Nanobody variants against an EthD family reductase

The site on this EthD family reductase from Acetobacteraceae posed a mixed chemical problem. Nonpolar side chains on helices and strands lay beside loops rich in polar and charged groups, so a binder had to cover greasy surface without stranding those groups away from water.

Target sequence: MFVVSVMYPTEDDTAFDFDYYMKTHIPMVQSLWTAFGVRDIRVLRGTGAPGGGQPAYLAIAHLTFPSASDFEKAVAQHGQEVMGDIPKFTNIKPLLQFSELLT

Starting nanobody sequence: DVQLVESGGGLVQPGGSLRLSCAASGRTDNILATGWFRQAPGKAREFVVAIKAIGKKDDAVSLEGRFTISRDNAKNTVYLQINSLRPEDTAVYYCASEVIDFWSSKPGFGEYEYWGQGTLVTVSS

A model of the two together, with the target as the first chain:
Amino acid sequence: MFVVSVMYPTEDDTAFDFDYYMKTHIPMVQSLWTAFGVRDIRVLRGTGAPGGGQPAYLAIAHLTFPSASDFEKAVAQHGQEVMGDIPKFTNIKPLLQFSELLT
Amino acid sequence: DVQLVESGGGLVQPGGSLRLSCAASGRTDNILATGWFRQAPGKAREFVVAIKAIGKKDDAVSLEGRFTISRDNAKNTVYLQINSLRPEDTAVYYCASEVIDFWSSKPGFGEYEYWGQGTLVTVSS
């Protein structure tokens, strides 16, 4: 299984609307990308770091696809809609990482 | 893709002012930030100031408050008000945009993917 991790770094002078993210953006992504096999969308809110500091990331989402090719097709079909929605809830540029699910 | 066009450069006396404009066209819905950079003759290009496309702030300042960036999202335009100009401010001024792109290798704030062609500001000495 192919995993896309979308990570929003903690930065000064930033905003992240968790209500929009959870009620609008994540459901939109699920709806648009179900046809490409997306599953197990897991969303994490950062709460801290070792030593009591701020978390490295305010939010993290993990999206699981059957393969990298399925993600590529999902982005080709609806990626512009998903990317264009991001500025509606945050001014943070997300970092993306691609991973193989080992479990 | 985003296309950026700067305007408003010119010749100005020391102590004068100019307002530069950066008009964005093409795909603008994935823009996260717009910044101004400048390059003086024989020098490396340097960052001046940036503003996020959305957020709580509608402006930001740089260079001891002499330079103010602002945005007009209805016009897809970002402005740089440059005041109290000095001869050392002579440079080509570039705007640049940071966008969301799932295939980009430039993570984090301050990584700009699209650039204008520049507008020359000359401060007479």
């Amino acid at each position: 299984m192919f995993v896309v991790s979308v990570m929003y770094p903690t930065e000064d002078d930033t905003a992240f609307d968790f209500d929009y993210y959870m009620k609008t953006h994540i459901p939109m992504v699920q709806s648009l990308w179900t046809a490409f096999g997306v599953r197990d969308i897991r969303v994490l809110r950062g709460t801290g770091a070792p030593g009591g500091g701020q978390p490295a990331y305010l939010a993290i989402a993990h999206l699981t696809f059957p393969s990298a090719s399925d993600f590529e097709k999902a982005v080709a079909q609806h990626g512009q809609e998903v990317m264009g929605d991001i500025p509606k809830f945050t001014n943070i540029k997300p970092l993306l990482q691609f991973s193989e699910l080992l479990t | 893709d985003v296309q950026l066009v700067e305007s408003g450069g010119g010749l100005v006396q020391p102590g004068g002012s100019l307002r530069l404009s950066c008009a964005a066209s093409g795909r603008t819905d994935n823009i996260l930030a717009t910044g101004w950079f400048r390059q003086a003759p024989g020098k490396a290009r340097e960052f001046v100031v940036a503003i996020k496309a959305i957020g709580k702030k509608d402006d930001a300042v740089s260079l001891e408050g002499r330079f103010t960036i602002s945005r007009d999202n209805a016009k897809n335009t970002v402005y740089l008000q440059i005041n109290s100009l000095r001869p050392e401010d002579t440079a080509v001024y570039y705007c640049a945009s940071e966008v969301i792109d799932f295939w980009s290798s430039k993570p984090g704030f301050g990584e700009y993917e699209y650039w204008g062609q520049g507008t020359l500001v000359t401060v007479s000495s």

All structures and binding effects described here came from computation, not measurement. Residues were numbered sequentially along each chain, not by an antibody scheme. Each variant was built on the incumbent, the best design up to that point, and compared with it. Every replacement was in one of the nanobody's binding loops, CDR1, CDR2 or CDR3.

Variant 1. Asn30 to Leu (CDR1) was combined with Ile54 to Leu (CDR2). Asn30 had grazed target Met83 and Pro87, while Ile54 had rested on target Pro87 and Lys88. Our model suggested that the pair enhanced recognition of the target, and this became the incumbent. Leu30 settled against Met83, and Leu54 shifted to target Phe89 and Thr90, keeping its backbone hydrogen bond to Asn91. Better nonpolar fit was a plausible reason, though neither replacement could be credited alone.

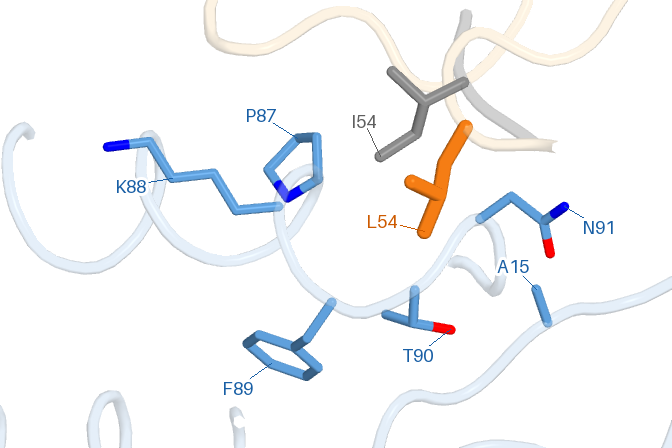
Ile54 to Leu near target Pro87, Lys88, Phe89, Thr90 and Asn91, with the old side chain gray, the new one orange and target residues blue. Only one of the repeated predictions is pictured each time, with dashes for its possible hydrogen bonds; the discussion ignores those that don't recur across predictions.

Variant 2. Arg27 to Tyr (CDR1) was combined with Glu111 to Asn (CDR3). Arg27 had lain against target Gln80 and hydrogen-bonded to it, backbone included; Glu111 had brushed target Lys93. This variant was predicted to bind less avidly than the incumbent. It could not be placed reliably. Losing arginine's flexible hydrogen-bond donor, the negative charge near Lys93, or both might have been responsible.

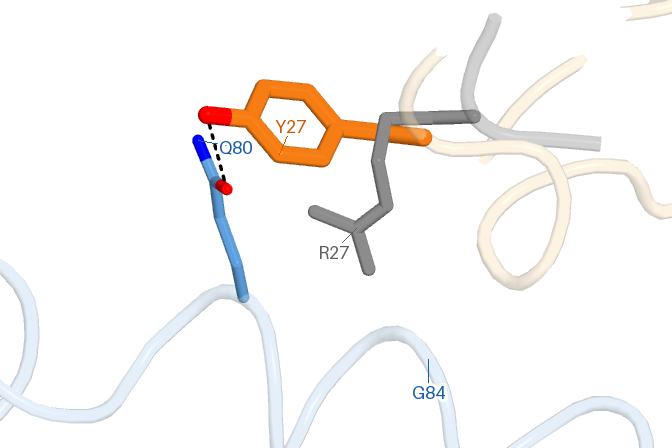
Arg27 to Tyr, with target Gln80 and Gly84.

Variant 3. Val99 to Glu and Trp103 to Val were made in CDR3. Val99 had only skimmed target Lys93, whereas Trp103 had covered target Phe71, Val75 and Phe98. With both in place, predicted engagement was far worse than the incumbent's. No dependable binding geometry emerged. Valine probably could not span the hydrophobic patch as the indole had, although the added charge may also have mattered.

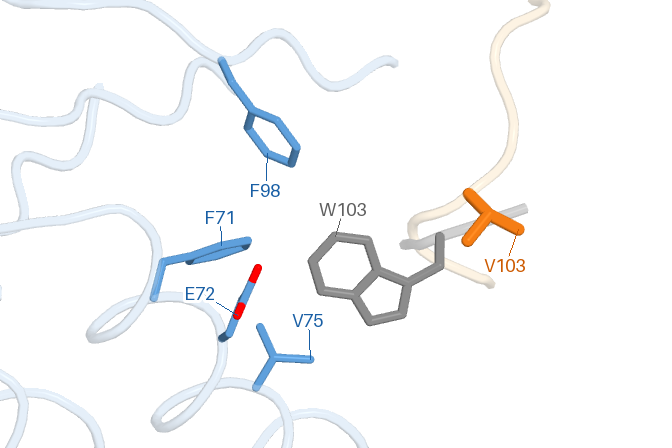
Trp103 to Val, with target Phe71, Glu72, Val75 and Phe98.

Variant 4. Asp29 to Glu (CDR1) accompanied Pro107 to Phe (CDR3). Asp29 had been in marginal contact with target Gly84 and Pro87, and Pro107 had sat against target Leu95. Owing to this pair, the modelled complex weakened greatly. Its arrangement was uncertain. Exchanging a compact, backbone-restraining proline for a large ring could have distorted CDR3, but the longer acid at 29 was not ruled out.

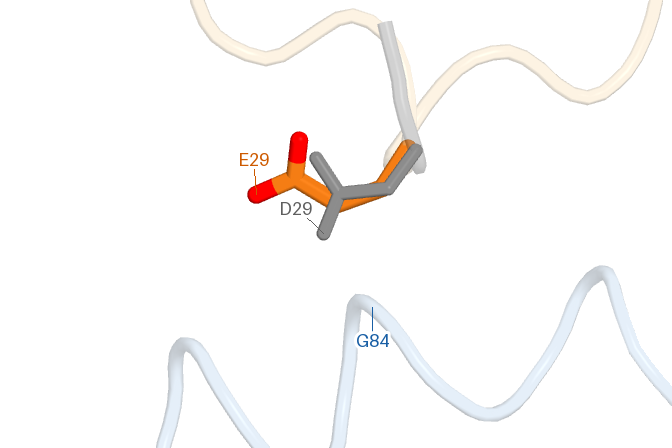
Asp29 to Glu, with target Gly84.

Variant 5. Glu113 to Tyr was made alone in CDR3, where the glutamate had formed a salt bridge with target Lys93. Bearing this replacement, the nanobody was predicted to bind much less strongly. No trustworthy complex was obtained. Neutral tyrosine cannot balance the charge of lysine, which suggested that the ion pair helped anchor the loop.

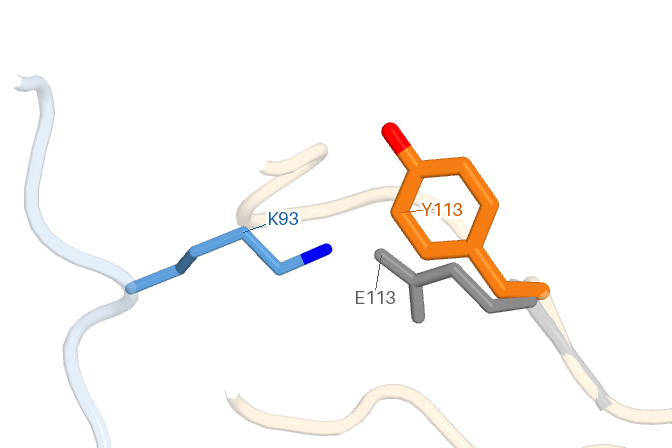
Glu113 to Tyr, laid onto the earlier design's pose, with target Lys93.

Variant 6. Glu111 to Ile was made in CDR3, at a residue that had only brushed target Lys93. Our model suggested that it severely hindered recognition. The nanobody's position was left unresolved. So light a contact did not explain the loss, but both variants lacking this acid had fared poorly, consistent with a role in longer-range attraction or loop shape.

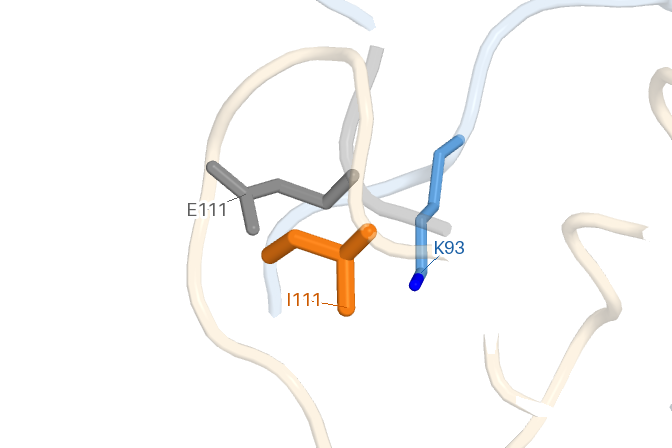
Glu111 to Ile, with target Lys93.

Variant 7. Ile100 to Val was made in CDR3, where the isoleucine had nestled among target Met83, Ile86, Pro87 and Pro94. This variant was predicted to bind far more avidly than the incumbent and took its place. Val100 kept Met83, Ile86 and Pro87 but no longer reached Pro94, and binder Phe109 eased away from target Glu11. The contacts alone did not explain the gain; trimming a methyl group perhaps relieved crowding while preserving a branched, nonpolar shape.

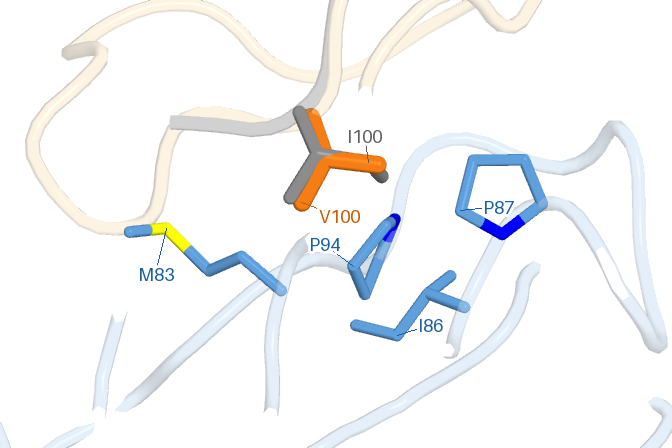
Ile100 to Val, with target Met83, Ile86, Pro87 and Pro94.

Variant 8. Asp29 to Phe (CDR1) was combined with Ala53 to Met (CDR2). Asp29 had skirted target Gly84 and Pro87, and the backbone of Ala53 had hydrogen-bonded to target Asn91. With these in place, the target was engaged far worse in the model. The nanobody bound in another orientation, with Phe29 on target Met83, Pro94 and Leu96, and Met53 on target Phe71 and Glu72. The larger side chains may have been incompatible with the earlier fit.

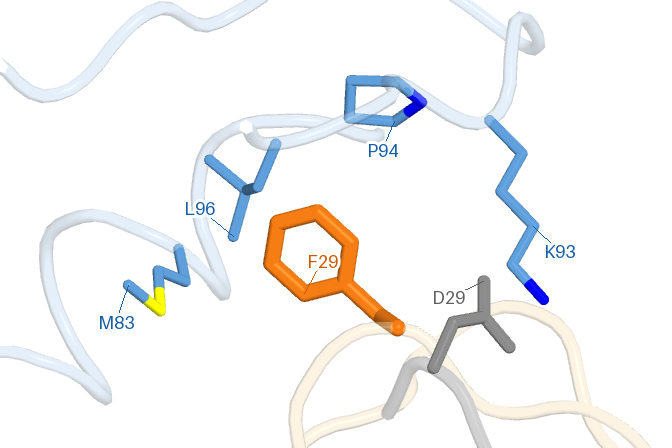
Asp29 to Phe, the old binder laid onto the new pose, with target Met83, Lys93, Pro94 and Leu96.

Variant 9. Lys57 to Thr (CDR2) was combined with Ser105 to Glu (CDR3). Neither original residue had touched the target consistently. Owing to the pair, the modelled complex strengthened, and this became the incumbent. Neither new residue made a lasting contact, and binder Trp103 lost target Val75, so contacts offered no explanation. Both replacements made the nanobody more negative, which might have suited target Lys88 and Lys93.

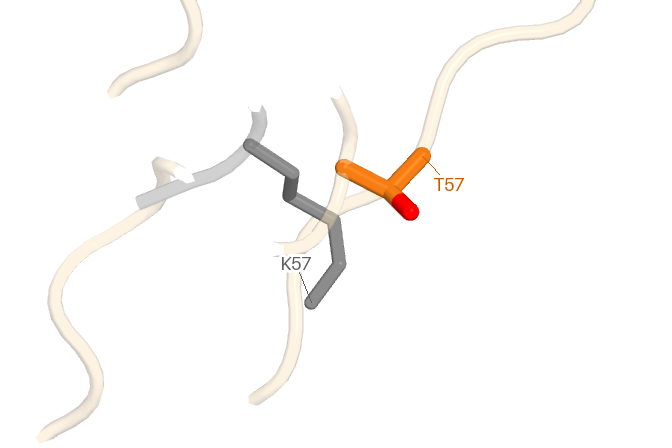
Lys57 to Thr, the old binder laid onto the new pose, with no target residue close enough to be drawn.

Variant 10. Asp29 to Gly (CDR1) accompanied Gly108 to Asp (CDR3). Asp29 had grazed target Gly84 and Pro87, and Gly108 had grazed target Lys93. Bearing both, the nanobody was expected to bind much less strongly. It found no well-defined placement. Glycine permits backbone angles that other residues resist, so adding or removing one could have reshaped either loop.

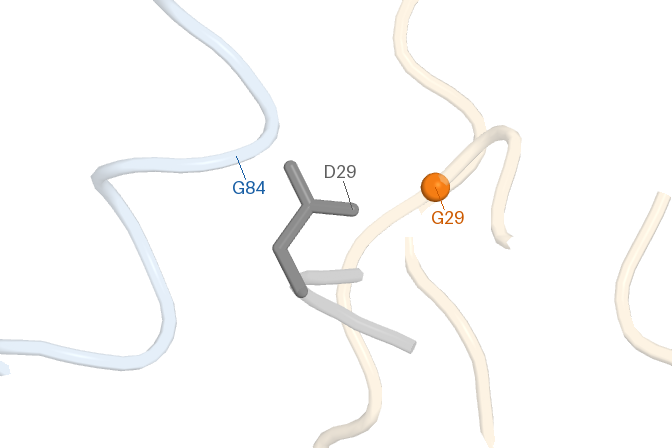
Asp29 to Gly, laid onto the earlier design's pose, with target Gly84.

Variant 11. Lys52 to Arg (CDR2) was combined with Phe109 to Leu (CDR3). Lys52 had leaned on target Asn91 and hydrogen-bonded to the backbone of target Asp13; Phe109 had lightly touched target Glu11 and Thr14. Our model suggested that recognition was essentially unaffected, and the incumbent stayed. Arg52 kept Asn91 without the hydrogen bond, Leu109 sat more firmly against Glu11 and Thr14, and binder Trp103 regained target Val75. These conservative replacements were either individually tolerated or offset each other.

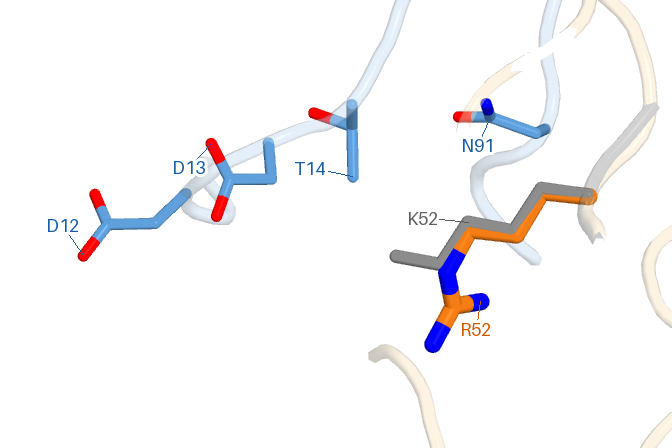
Lys52 to Arg, with target Asp12, Asp13, Thr14 and Asn91.

Variant 12. Phe102 to His was made in CDR3, where the phenyl ring had lain against target Met83, Ile86 and Leu96. This variant was predicted to bind less avidly than the incumbent. His102 retained only Met83. Nearby, binder Val100 reached target Pro94, and Trp103 traded target Phe98 for Val75. A smaller, more polar ring apparently suited this greasy surface less well.

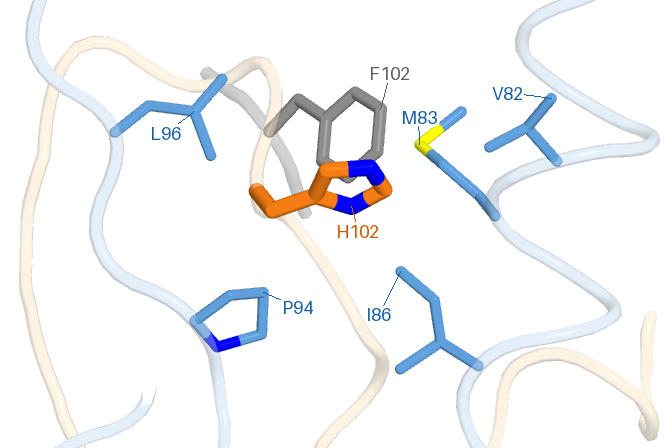
Phe102 to His, with target Val82, Met83, Ile86, Pro94 and Leu96.

Variant 13. Glu98 to Asp and Asp101 to Ala were made in CDR3. Both acids had been at the fringe of target Lys93. With the pair in place, predicted engagement was far worse. The binding mode was uncertain. Shortening one acid and removing the other may have thinned the negative charge around the lysine or disturbed the loop's own hydrogen bonds.

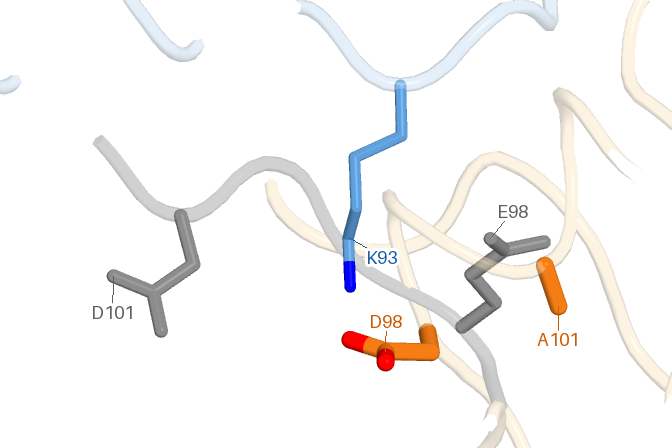
Glu98 to Asp and Asp101 to Ala, laid onto the earlier design's pose, with target Lys93.

Variant 14. Leu54 to Asp was made in CDR2, where the leucine had rested on target Lys88, Phe89 and Thr90. Owing to this replacement, the modelled complex weakened sharply. The nanobody adopted a different pose, with Asp54 against target Phe2 and Ala68 and hydrogen-bonded to the latter's backbone. Despite the nearby lysine, the original spot seemed to favor a nonpolar side chain, as isoleucine and leucine both were.

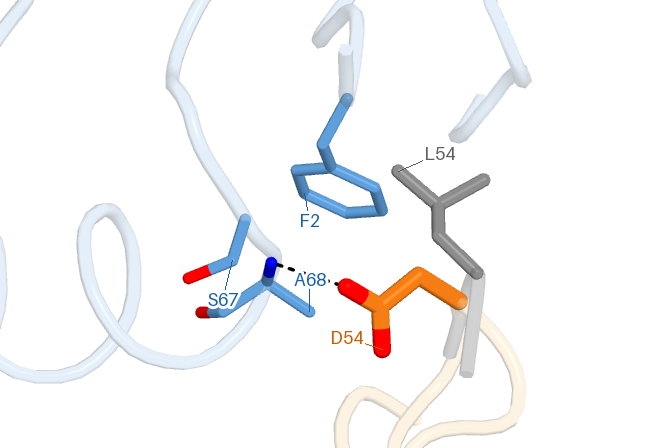
Leu54 to Asp, the old binder laid onto the new pose, with target Phe2, Ser67 and Ala68.

Variant 15. Leu32 to Tyr was made in CDR1, where the leucine had fitted against target Pro87, Asn91 and Lys93. Bearing it, the nanobody was predicted to bind much less strongly. Yet Tyr32 kept those neighbors, added target Ile86 and hydrogen-bonded to the backbone of target Ile92, while binder Trp103 regained target Val75. The contacts did not account for the loss; crowding by the ring or the cost of burying its hydroxyl might have outweighed them.

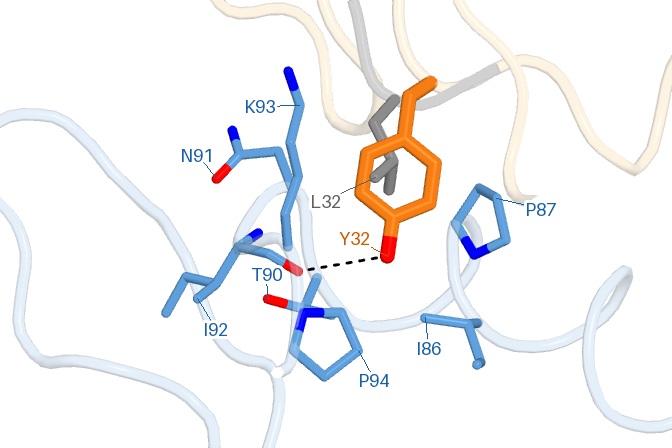
Leu32 to Tyr, with target Ile86, Pro87, Asn91, Ile92 and Lys93.

Variant 16. Ala53 to Leu (CDR2) accompanied Phe109 to Gly (CDR3). Ala53 had made a backbone hydrogen bond to target Asn91, and Phe109 had skimmed target Glu11 and Thr14. Our model suggested that the pair greatly hindered recognition. No reliable arrangement was found. As with methionine earlier, bulk at 53 may have blocked close backbone approach, although glycine could also have loosened CDR3.

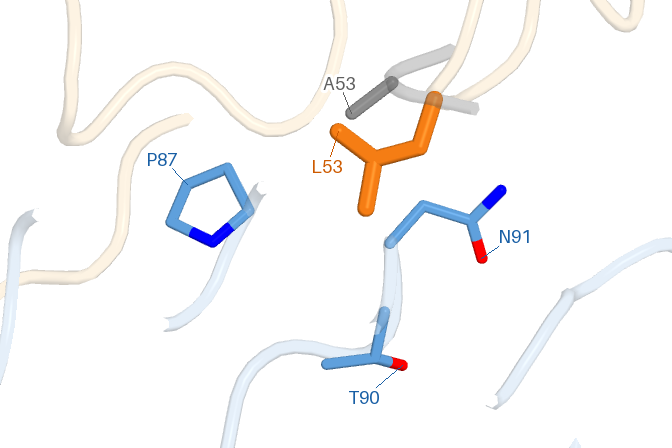
Ala53 to Leu, laid onto the earlier design's pose, with target Pro87, Thr90 and Asn91.

Variant 17. Val99 to Gly and Phe102 to Asp were made in CDR3. Val99 had brushed target Lys93, and Phe102 had covered target Met83, Ile86 and Leu96. This variant was predicted to bind far less avidly than the incumbent. Gly99 still brushed Lys93, but Asp102 only grazed Met83. Binder Asp101 gained a salt bridge to Lys93, and Trp103 left target Phe98 for Val6 and Trp33. Lost hydrophobic contact at 102 fitted the histidine result, though glycine may have contributed.

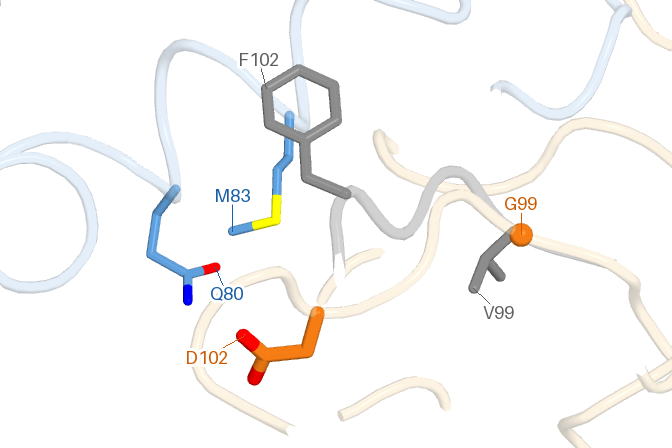
Phe102 to Asp and Val99 to Gly, the old binder laid onto the new pose, with target Gln80 and Met83.

Variant 18. Leu32 to Tyr (CDR1) was combined with Val100 to Asp (CDR3). Leu32 had contacted target Pro87, Asn91 and Lys93, and Val100 had contacted target Met83, Ile86 and Pro87. With both in place, predicted engagement was far worse. The complex could not be modelled with confidence. Burying a carboxylate among nonpolar residues was probably costly, but Tyr32 alone had already caused a large predicted loss.

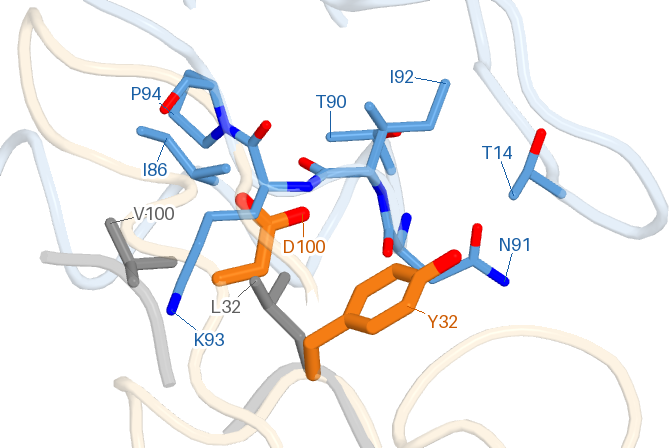
Leu32 to Tyr and Val100 to Asp, laid onto the earlier design's pose, with target Ile86, Asn91, Lys93 and Pro94.

Variant 9 was the best design overall, carrying Asn30 to Leu, Ile54 to Leu, Lys57 to Thr, Ile100 to Val and Ser105 to Glu. It was predicted to bind far better than the starting nanobody, through a confidently modelled interface.

Final sequence: DVQLVESGGGLVQPGGSLRLSCAASGRTDLILATGWFRQAPGKAREFVVAIKALGKTDDAVSLEGRFTISRDNAKNTVYLQINSLRPEDTAVYYCASEVVDFWSEKPGFGEYEYWGQGTLVTVSS

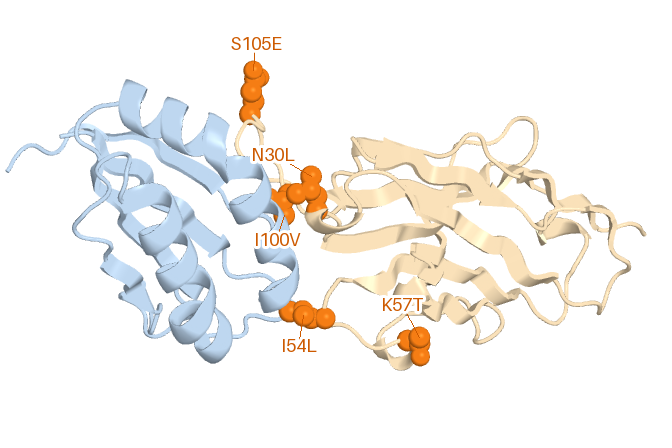
The whole final complex, with the target pale blue, the binder pale orange and side chains that differ from the start shown as orange spheres.

The predictions favored closely fitted nonpolar side chains at the center of this site: valine at binder position 100 against target Met83, Ile86 and Pro87, phenylalanine at 102 against Met83, Ile86 and Leu96, and leucines at 32 and 54 along the target stretch from Pro87 to Lys93. Binder Leu30 on Met83, Trp103 on Phe98 and Pro107 on Leu95 extended that surface, though they were tested only in pairs.

Around this core, the predictions favored acids near target Lys93, most clearly the binder's salt-bridging Glu113 and its neighbor Glu111. The best design also retained hydrogen bonds from binder Arg27 to target Gln80, from Lys52 to the Asp13 backbone, and from the backbone of a small Ala53 to Asn91. They disfavored removing those acids, putting polar or charged groups at 54 or 102, and adding bulk at 32 or 100, and probably at 53. Extra contacts alone did not ensure better predicted binding.